# A nanobody against an Oceanospirillales metal-binding protein, mutation by mutation

A single serine, in a loop near the middle of the target's chain, is the residue to watch here. It is small and polar, and it lies between an acidic side chain and a greasy one from the binder. The target is a metal-binding protein from Oceanospirillales, and the sequence shown may be one domain of it. The binder is a nanobody of 114 residues. Every structure and every binding outcome below comes from computation, not from an experiment.

Target sequence: MARTVHGRKVLMMVLESGRHWPRAELVQEMADKFGADSTFHTCSVQALSANDLIDLFVGKGKMVESDEGLFIDAGKMCSGNHAEGHRCGGHQH

Starting nanobody sequence: QVQLQESGGGLVQAGGSLRLSCAASGSISSDDEVGWYRQAPGKQREFVAISEDTWTFYAGSVKGRFTISRDNAKNTVYLQMNSLEPEDTAVYYCNVKTSSGDYWGQGTQVTVSA

Residues are numbered sequentially along each chain, so nanobody positions may differ from standard antibody numbering.

The serine is the target's S44. In the starting nanobody, E33 in CDR1 hydrogen-bonds to it and I50 in CDR2 packs against it and V45. Further along CDR2, W55 lies against the target's L56 and K60, and F57 against D55 and L56. The framework contributes too: Y37 hydrogen-bonds to the backbone of Q46, F47 packs on V45 and L48 and pairs backbone to backbone with A47, and the backbone of G60 hydrogen-bonds to D52.

Each mutant is compared with the reference, meaning the best design so far. A mutant predicted to bind better becomes the new reference; otherwise the reference stays.

## F57Y

Once F57Y is introduced, the nanobody is predicted to become a far weaker binder. F57, in CDR2, packs on the target's D55 and L56 in the starting design. With Y57, the model no longer settles on a reliable placement against the target, so there are no new contacts to interpret. Tyrosine keeps the aromatic ring but adds a polar hydroxyl, which may be unwelcome beside an apolar residue such as L56. The starting design remains the reference.

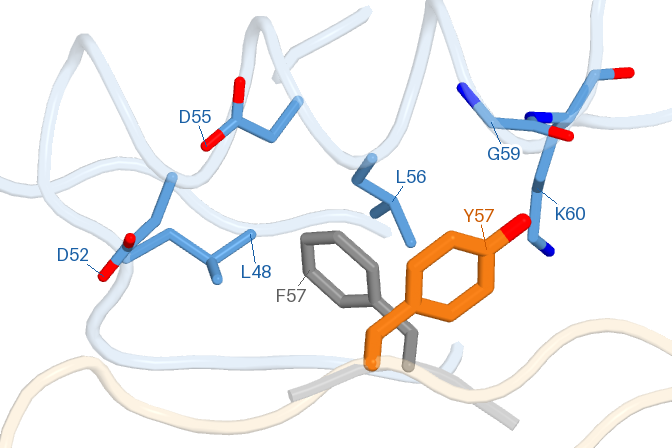
Close-up of F57Y, with the old side chain in gray, the new one in orange and the target's residues, including D52, D55, L56 and K60, in blue. Dashes in these pictures mark polar contacts in a single prediction; the description keeps to bonds found in a majority of the models.

## F57L

If F57L were made, binding to the target would probably be badly compromised. The same CDR2 side chain changes, and the same packing on D55 and L56 is at stake. Leucine is apolar, as phenylalanine is, yet the model again finds no dependable arrangement for the mutant. The likely difference is the missing aromatic ring, since greasiness alone does not rescue the position. The reference is unchanged.

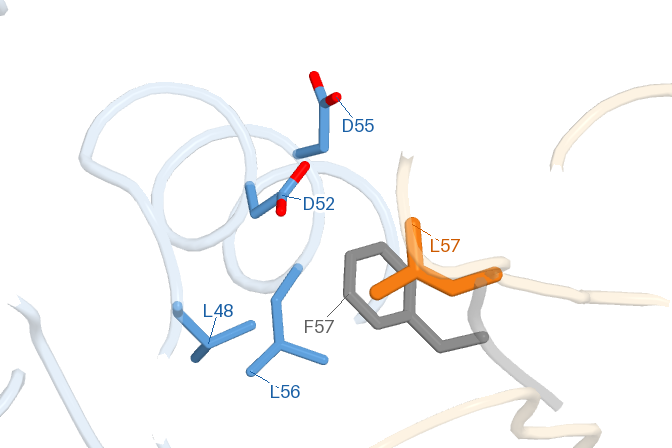
Close-up of F57L, with the target's L48, D52, D55 and L56.

## S99G

S99G on the target: a probable wash, according to the model. S99 lies in CDR3 and has no steady contact with the target, and G99 has none either. Removing a small polar side chain that was not engaged would be expected to cost little, which fits the prediction. The starting design still stands as the reference.

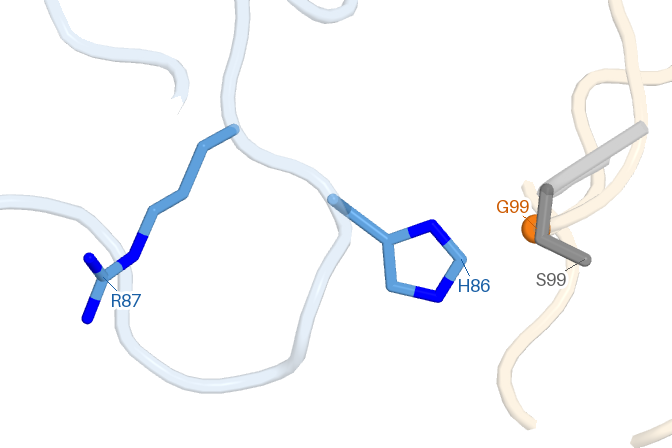
Close-up of S99G, with the target's H86 and R87.

## E52R

It is through E52R that the binder is modified, and its predicted affinity for the target rises sharply. Position 52 is in CDR2. E52 only grazes the target's S44 and K60, while R52 makes equally slight contact with A83 and R87. The mutation swaps a negative charge for a positive one, but these contacts do not explain so large a gain. An arginine near the target's own R87 would, if anything, be expected to meet some repulsion. The mutant becomes the new reference, and R52 is carried forward.

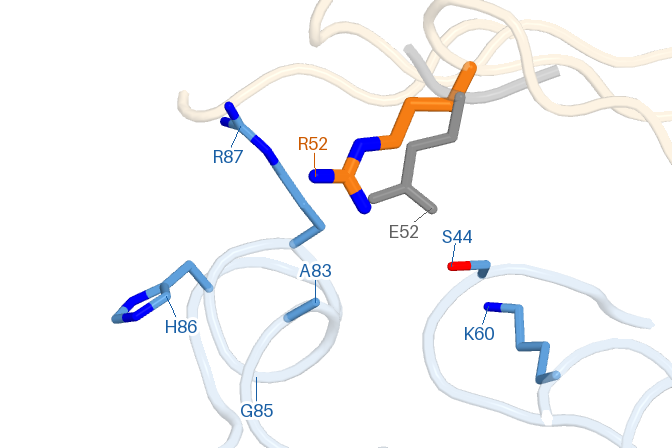
Close-up of E52R, with the target's S44, K60, A83, H86 and R87.

## S99G, a second time

It would seem that S99G leaves predicted affinity about where it was, now that it is made alongside R52. The CDR3 serine has no lasting contact with the target in this reference, and the glycine gains none. As before, the change probably matters little because the side chain was not taking part. The reference keeps S99.

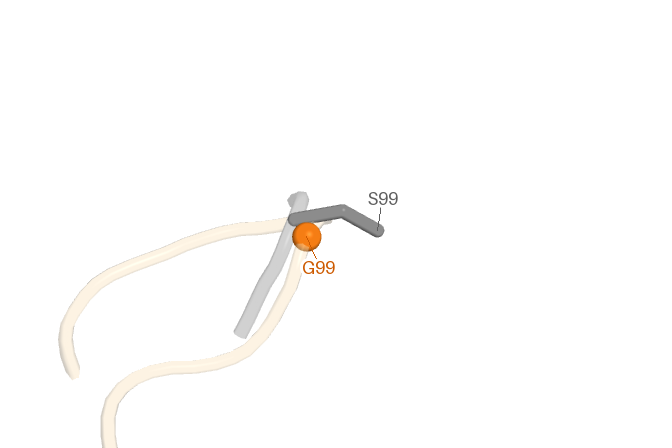
Close-up of S99G in the design carrying R52, where no target residue is close enough to be drawn.

## F57Y, a second time

Our model estimated that F57Y strongly diminished binding in the R52 background. F57 still packs on the target's D55 and L56 in this reference, and Y57 again leaves the model without a trustworthy pose. The added hydroxyl remains the simplest suspect, as the ring itself is retained. R52 does not compensate for it. The reference stays as it was.

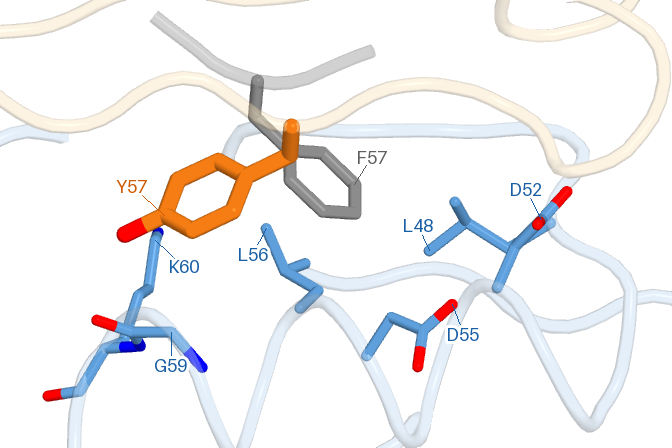
Close-up of F57Y in the design carrying R52, with the target's L48, D52, D55, L56 and K60.

## F57L, a second time

Once F57L is introduced into the R52 reference, the nanobody is again predicted to become a much weaker binder. The phenylalanine's packing on D55 and L56 has no reliable replacement, because the model cannot place the leucine mutant with confidence. Loss of aromaticity is still the plainest inference. F57 is retained.

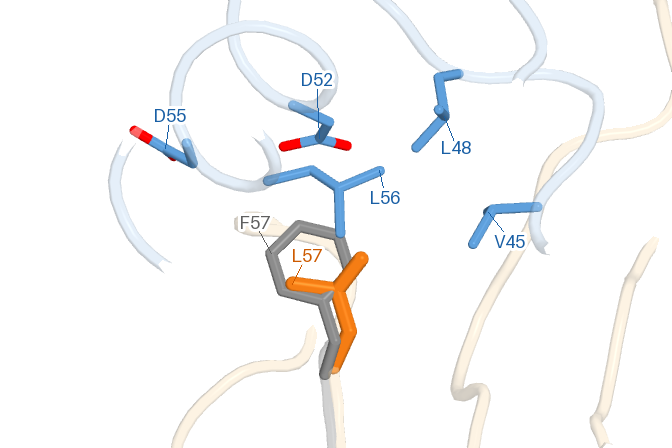
Close-up of F57L laid onto the earlier design's pose, with the target's V45, L48, D52, D55 and L56.

## W55F

If W55F were made, binding of this nanobody to the target would probably be severely compromised. W55, also in CDR2, packs on the target's L56 and K60, and F55 touches the same two residues. Elsewhere, the binder's K97 loses a hydrogen bond to the backbone of S44. Phenylalanine is aromatic but smaller than tryptophan, so it may cover this patch less well. Even so, the surviving contacts make the size of the predicted drop hard to account for fully. W55 stays in the reference.

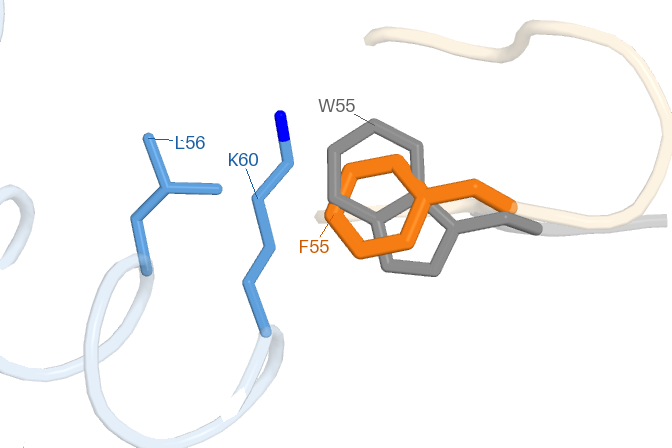
Close-up of W55F, with the target's L56 and K60.

## E33D

E33D on the target: a probable improvement, as the model sees it. Position 33 is in CDR1, and both the glutamate and the aspartate hydrogen-bond to the target's S44 and pack against it. What changes is nearby, where the binder's R52 gains a hydrogen bond to the same serine. Aspartate keeps the negative charge on a shorter side chain, which may leave more room for R52 beside S44. The mutant is the new reference, now carrying both R52 and D33.

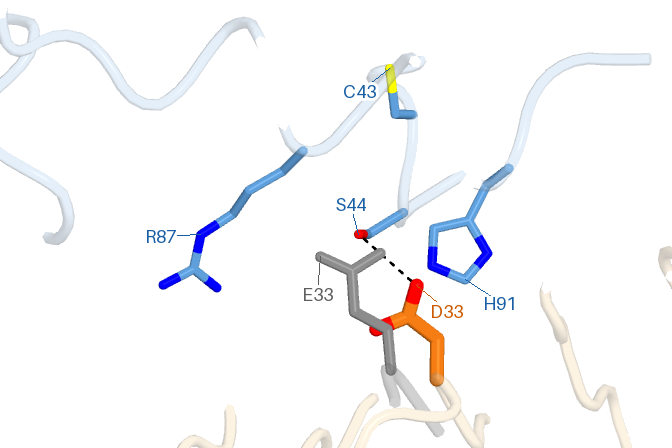
Close-up of E33D, with the target's C43, S44, R87 and H91.

## F57D

It is through F57D that the binder is modified, and its predicted affinity for the target falls steeply. The CDR2 phenylalanine that packed on D55 and L56 gives way to a small, charged side chain, and no reliable pose emerges. Aspartate brings a negative charge to a spot where the target already presents the acidic D55, so repulsion is a reasonable inference. F57 stays.

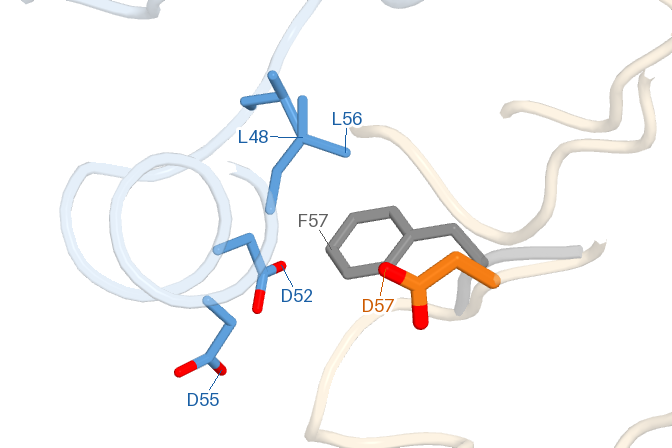
Close-up of F57D laid onto the earlier design's pose, with the target's L48, D52, D55 and L56.

## W55G

It would seem that W55G leaves predicted affinity far lower. In the reference, W55 covers the target's L56 and K60. Glycine has no side chain with which to do so, and the model cannot settle on a pose for the mutant. The loss of a large aromatic surface is the likely cause. The reference keeps its tryptophan.

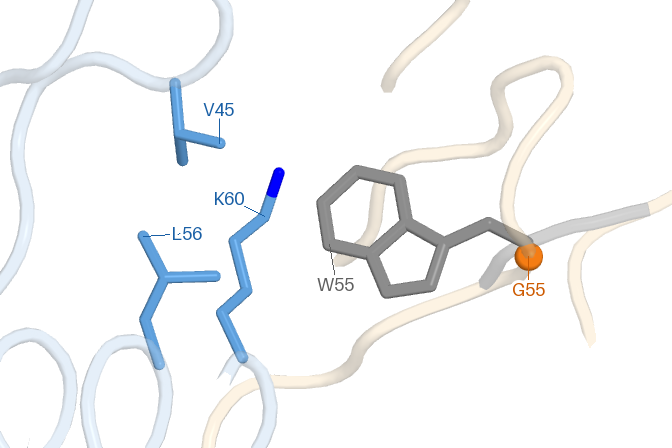
Close-up of W55G laid onto the earlier design's pose, with the target's V45, L56 and K60.

## A59I

Our model estimated that A59I greatly diminished binding. A59, near the end of CDR2, scarcely meets the target's D52, whereas I59 packs on it. More contact here does not mean a better prediction: the framework residue Y37 loses its packing on the target's A47. A bulky, apolar side chain is probably a poor neighbor for a charged aspartate. The reference retains A59.

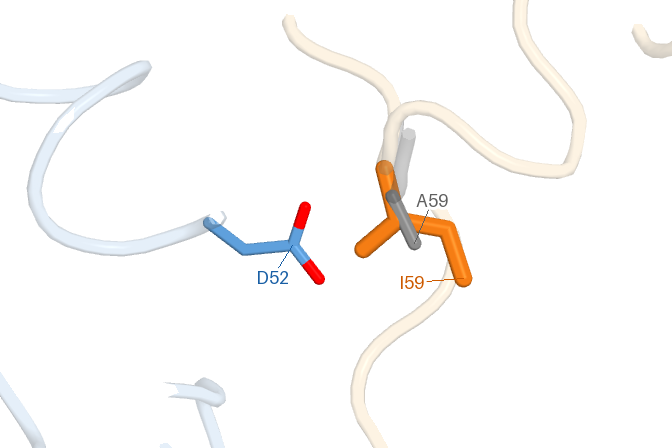
Close-up of A59I, with the target's D52.

## G101N

Once G101N is introduced, the nanobody is predicted to become neither a clearly tighter nor a clearly weaker binder. G101 is in CDR3 and has no steady contact with the target. N101, though larger and polar, finds none either, which probably explains why so little changes. The reference is unaltered.

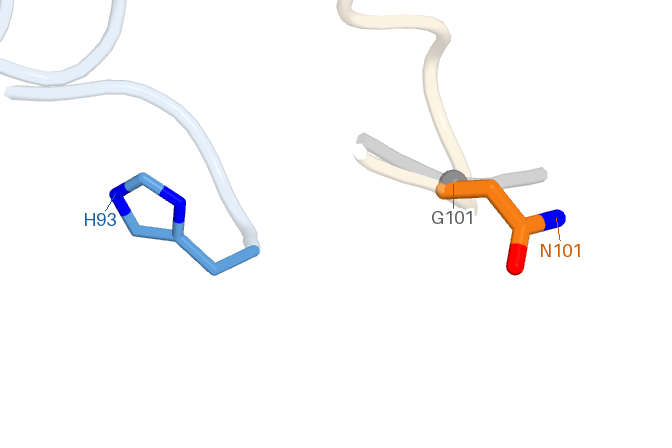
Close-up of G101N, with the target's H93.

## D33Q

If D33Q were made, binding to the target would probably be compromised, though less drastically than with the changes at F57 or W55. D33 hydrogen-bonds to S44 and packs on it. Q33 still packs there, but its hydrogen bond goes to the serine's backbone. Around it, I50 loses its packing on S44 and R52 loses its hydrogen bond to S44, while R52 also moves away from the like-charged R87. Glutamine is polar but neutral, so the missing negative charge may be what hurts. D33 is kept.

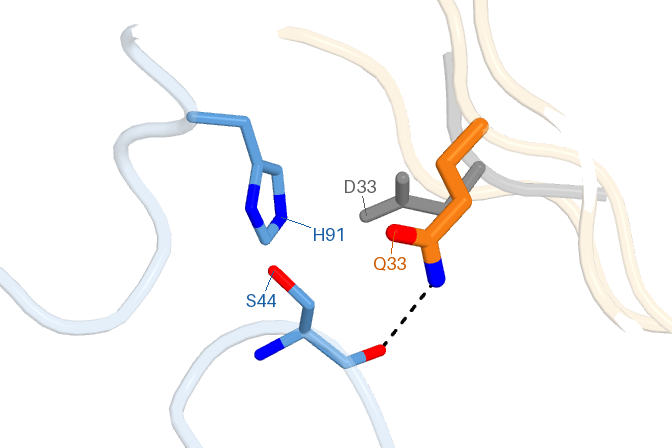
Close-up of D33Q, with the target's S44 and H91.

## K97E

K97E on the target: a probable severe impairment, in the model's estimate. K97, in CDR3, packs on S44 and Q46 in the reference. With E97, the model offers no placement worth trusting. The mutation reverses the charge, and a negative side chain seems ill-suited to this spot. The reference keeps K97.

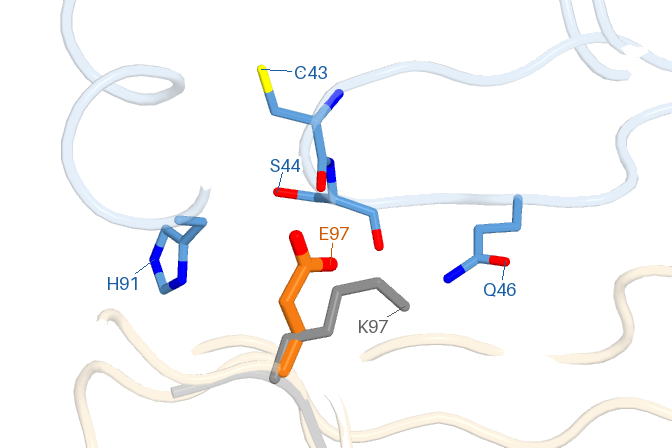
Close-up of K97E laid onto the earlier design's pose, with the target's C43, S44, Q46 and H91.

## I50V

It is through I50V that the binder is modified, and its predicted affinity for the target holds roughly steady. In CDR2, I50 packs on S44 and V45, while V50 keeps only V45. R52 loses its hydrogen bond to S44, but K97 gains one to Q46 and the framework's Q44 now packs on A2. Valine is slightly smaller and still apolar, so the position keeps its character, and the gains may offset the losses. The reference remains in place.

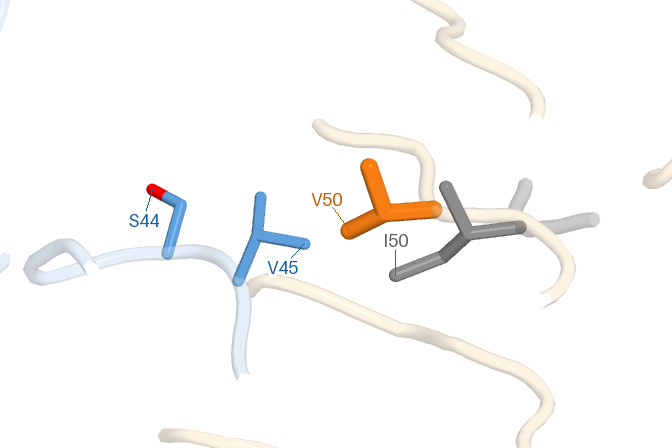
Close-up of I50V, with the target's S44 and V45.

## S100N

It would seem that S100N leaves predicted affinity about where it was. S100, in CDR3, has no steady contact with the target, and N100 merely brushes G90. Elsewhere, Q44 picks up packing on A2, and R52 no longer sits close to the like-charged R87. One polar side chain replaces another at the edge of the interface, so a small effect is unsurprising. The reference does not change.

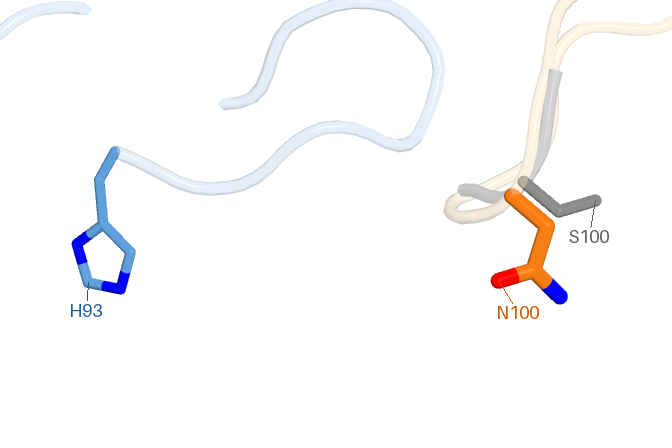
Close-up of S100N, with the target's H93.

## The final design

The best design overall is the starting nanobody with two mutations, E52R and E33D. It is predicted to bind far better than the starting design.

Final nanobody sequence: QVQLQESGGGLVQAGGSLRLSCAASGSISSDDDVGWYRQAPGKQREFVAISRDTWTFYAGSVKGRFTISRDNAKNTVYLQMNSLEPEDTAVYYCNVKTSSGDYWGQGTQVTVSA

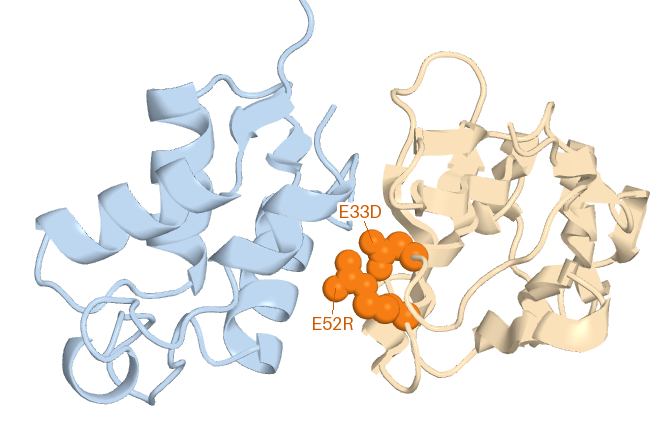
The whole final complex, with the target in pale blue, the binder in pale orange and the side chains that differ from the starting design shown as orange spheres.

## What this target wants from a binder

The predictions favor a CDR2 that presents two large aromatic side chains to the target's helix around D55, L56 and K60. Position 57 calls for phenylalanine: tyrosine, leucine and aspartate are all predicted to be far worse, which suggests a need for a side chain both aromatic and apolar. Position 55 calls for tryptophan, since neither a smaller aromatic ring nor glycine serves in its place. Between these and the framework, position 59 is best left small, because isoleucine gains contact with D52 yet is predicted to bind far less well.

Around S44, the predictions favor a negative charge at position 33, with aspartate ahead of glutamate and neutral glutamine behind the aspartate. Position 50 accepts either isoleucine or valine, so a modest apolar side chain appears to be enough. Position 97 favors lysine over glutamate, but no neutral residue was tried, so a strict need for positive charge is unproven.

Arginine at position 52 is strongly favored over glutamate, the only other residue tried there, for reasons the contacts leave open. Its hydrogen bond to S44 appears with the E33D gain and disappears with the D33Q loss, yet it also vanishes in I50V with little predicted cost. It is better seen as a possible help than as a requirement.

The CDR3 positions 99, 100 and 101 look permissive to the few changes made, and offer little predicted gain from them. Y37, F47 and G60 carry steady framework contacts but were never varied, so keeping them is prudent rather than tested. Above all, the predictions advise against placing polar or charged groups at position 57, shrinking W55, adding bulk at position 59, or reversing the charge at position 97.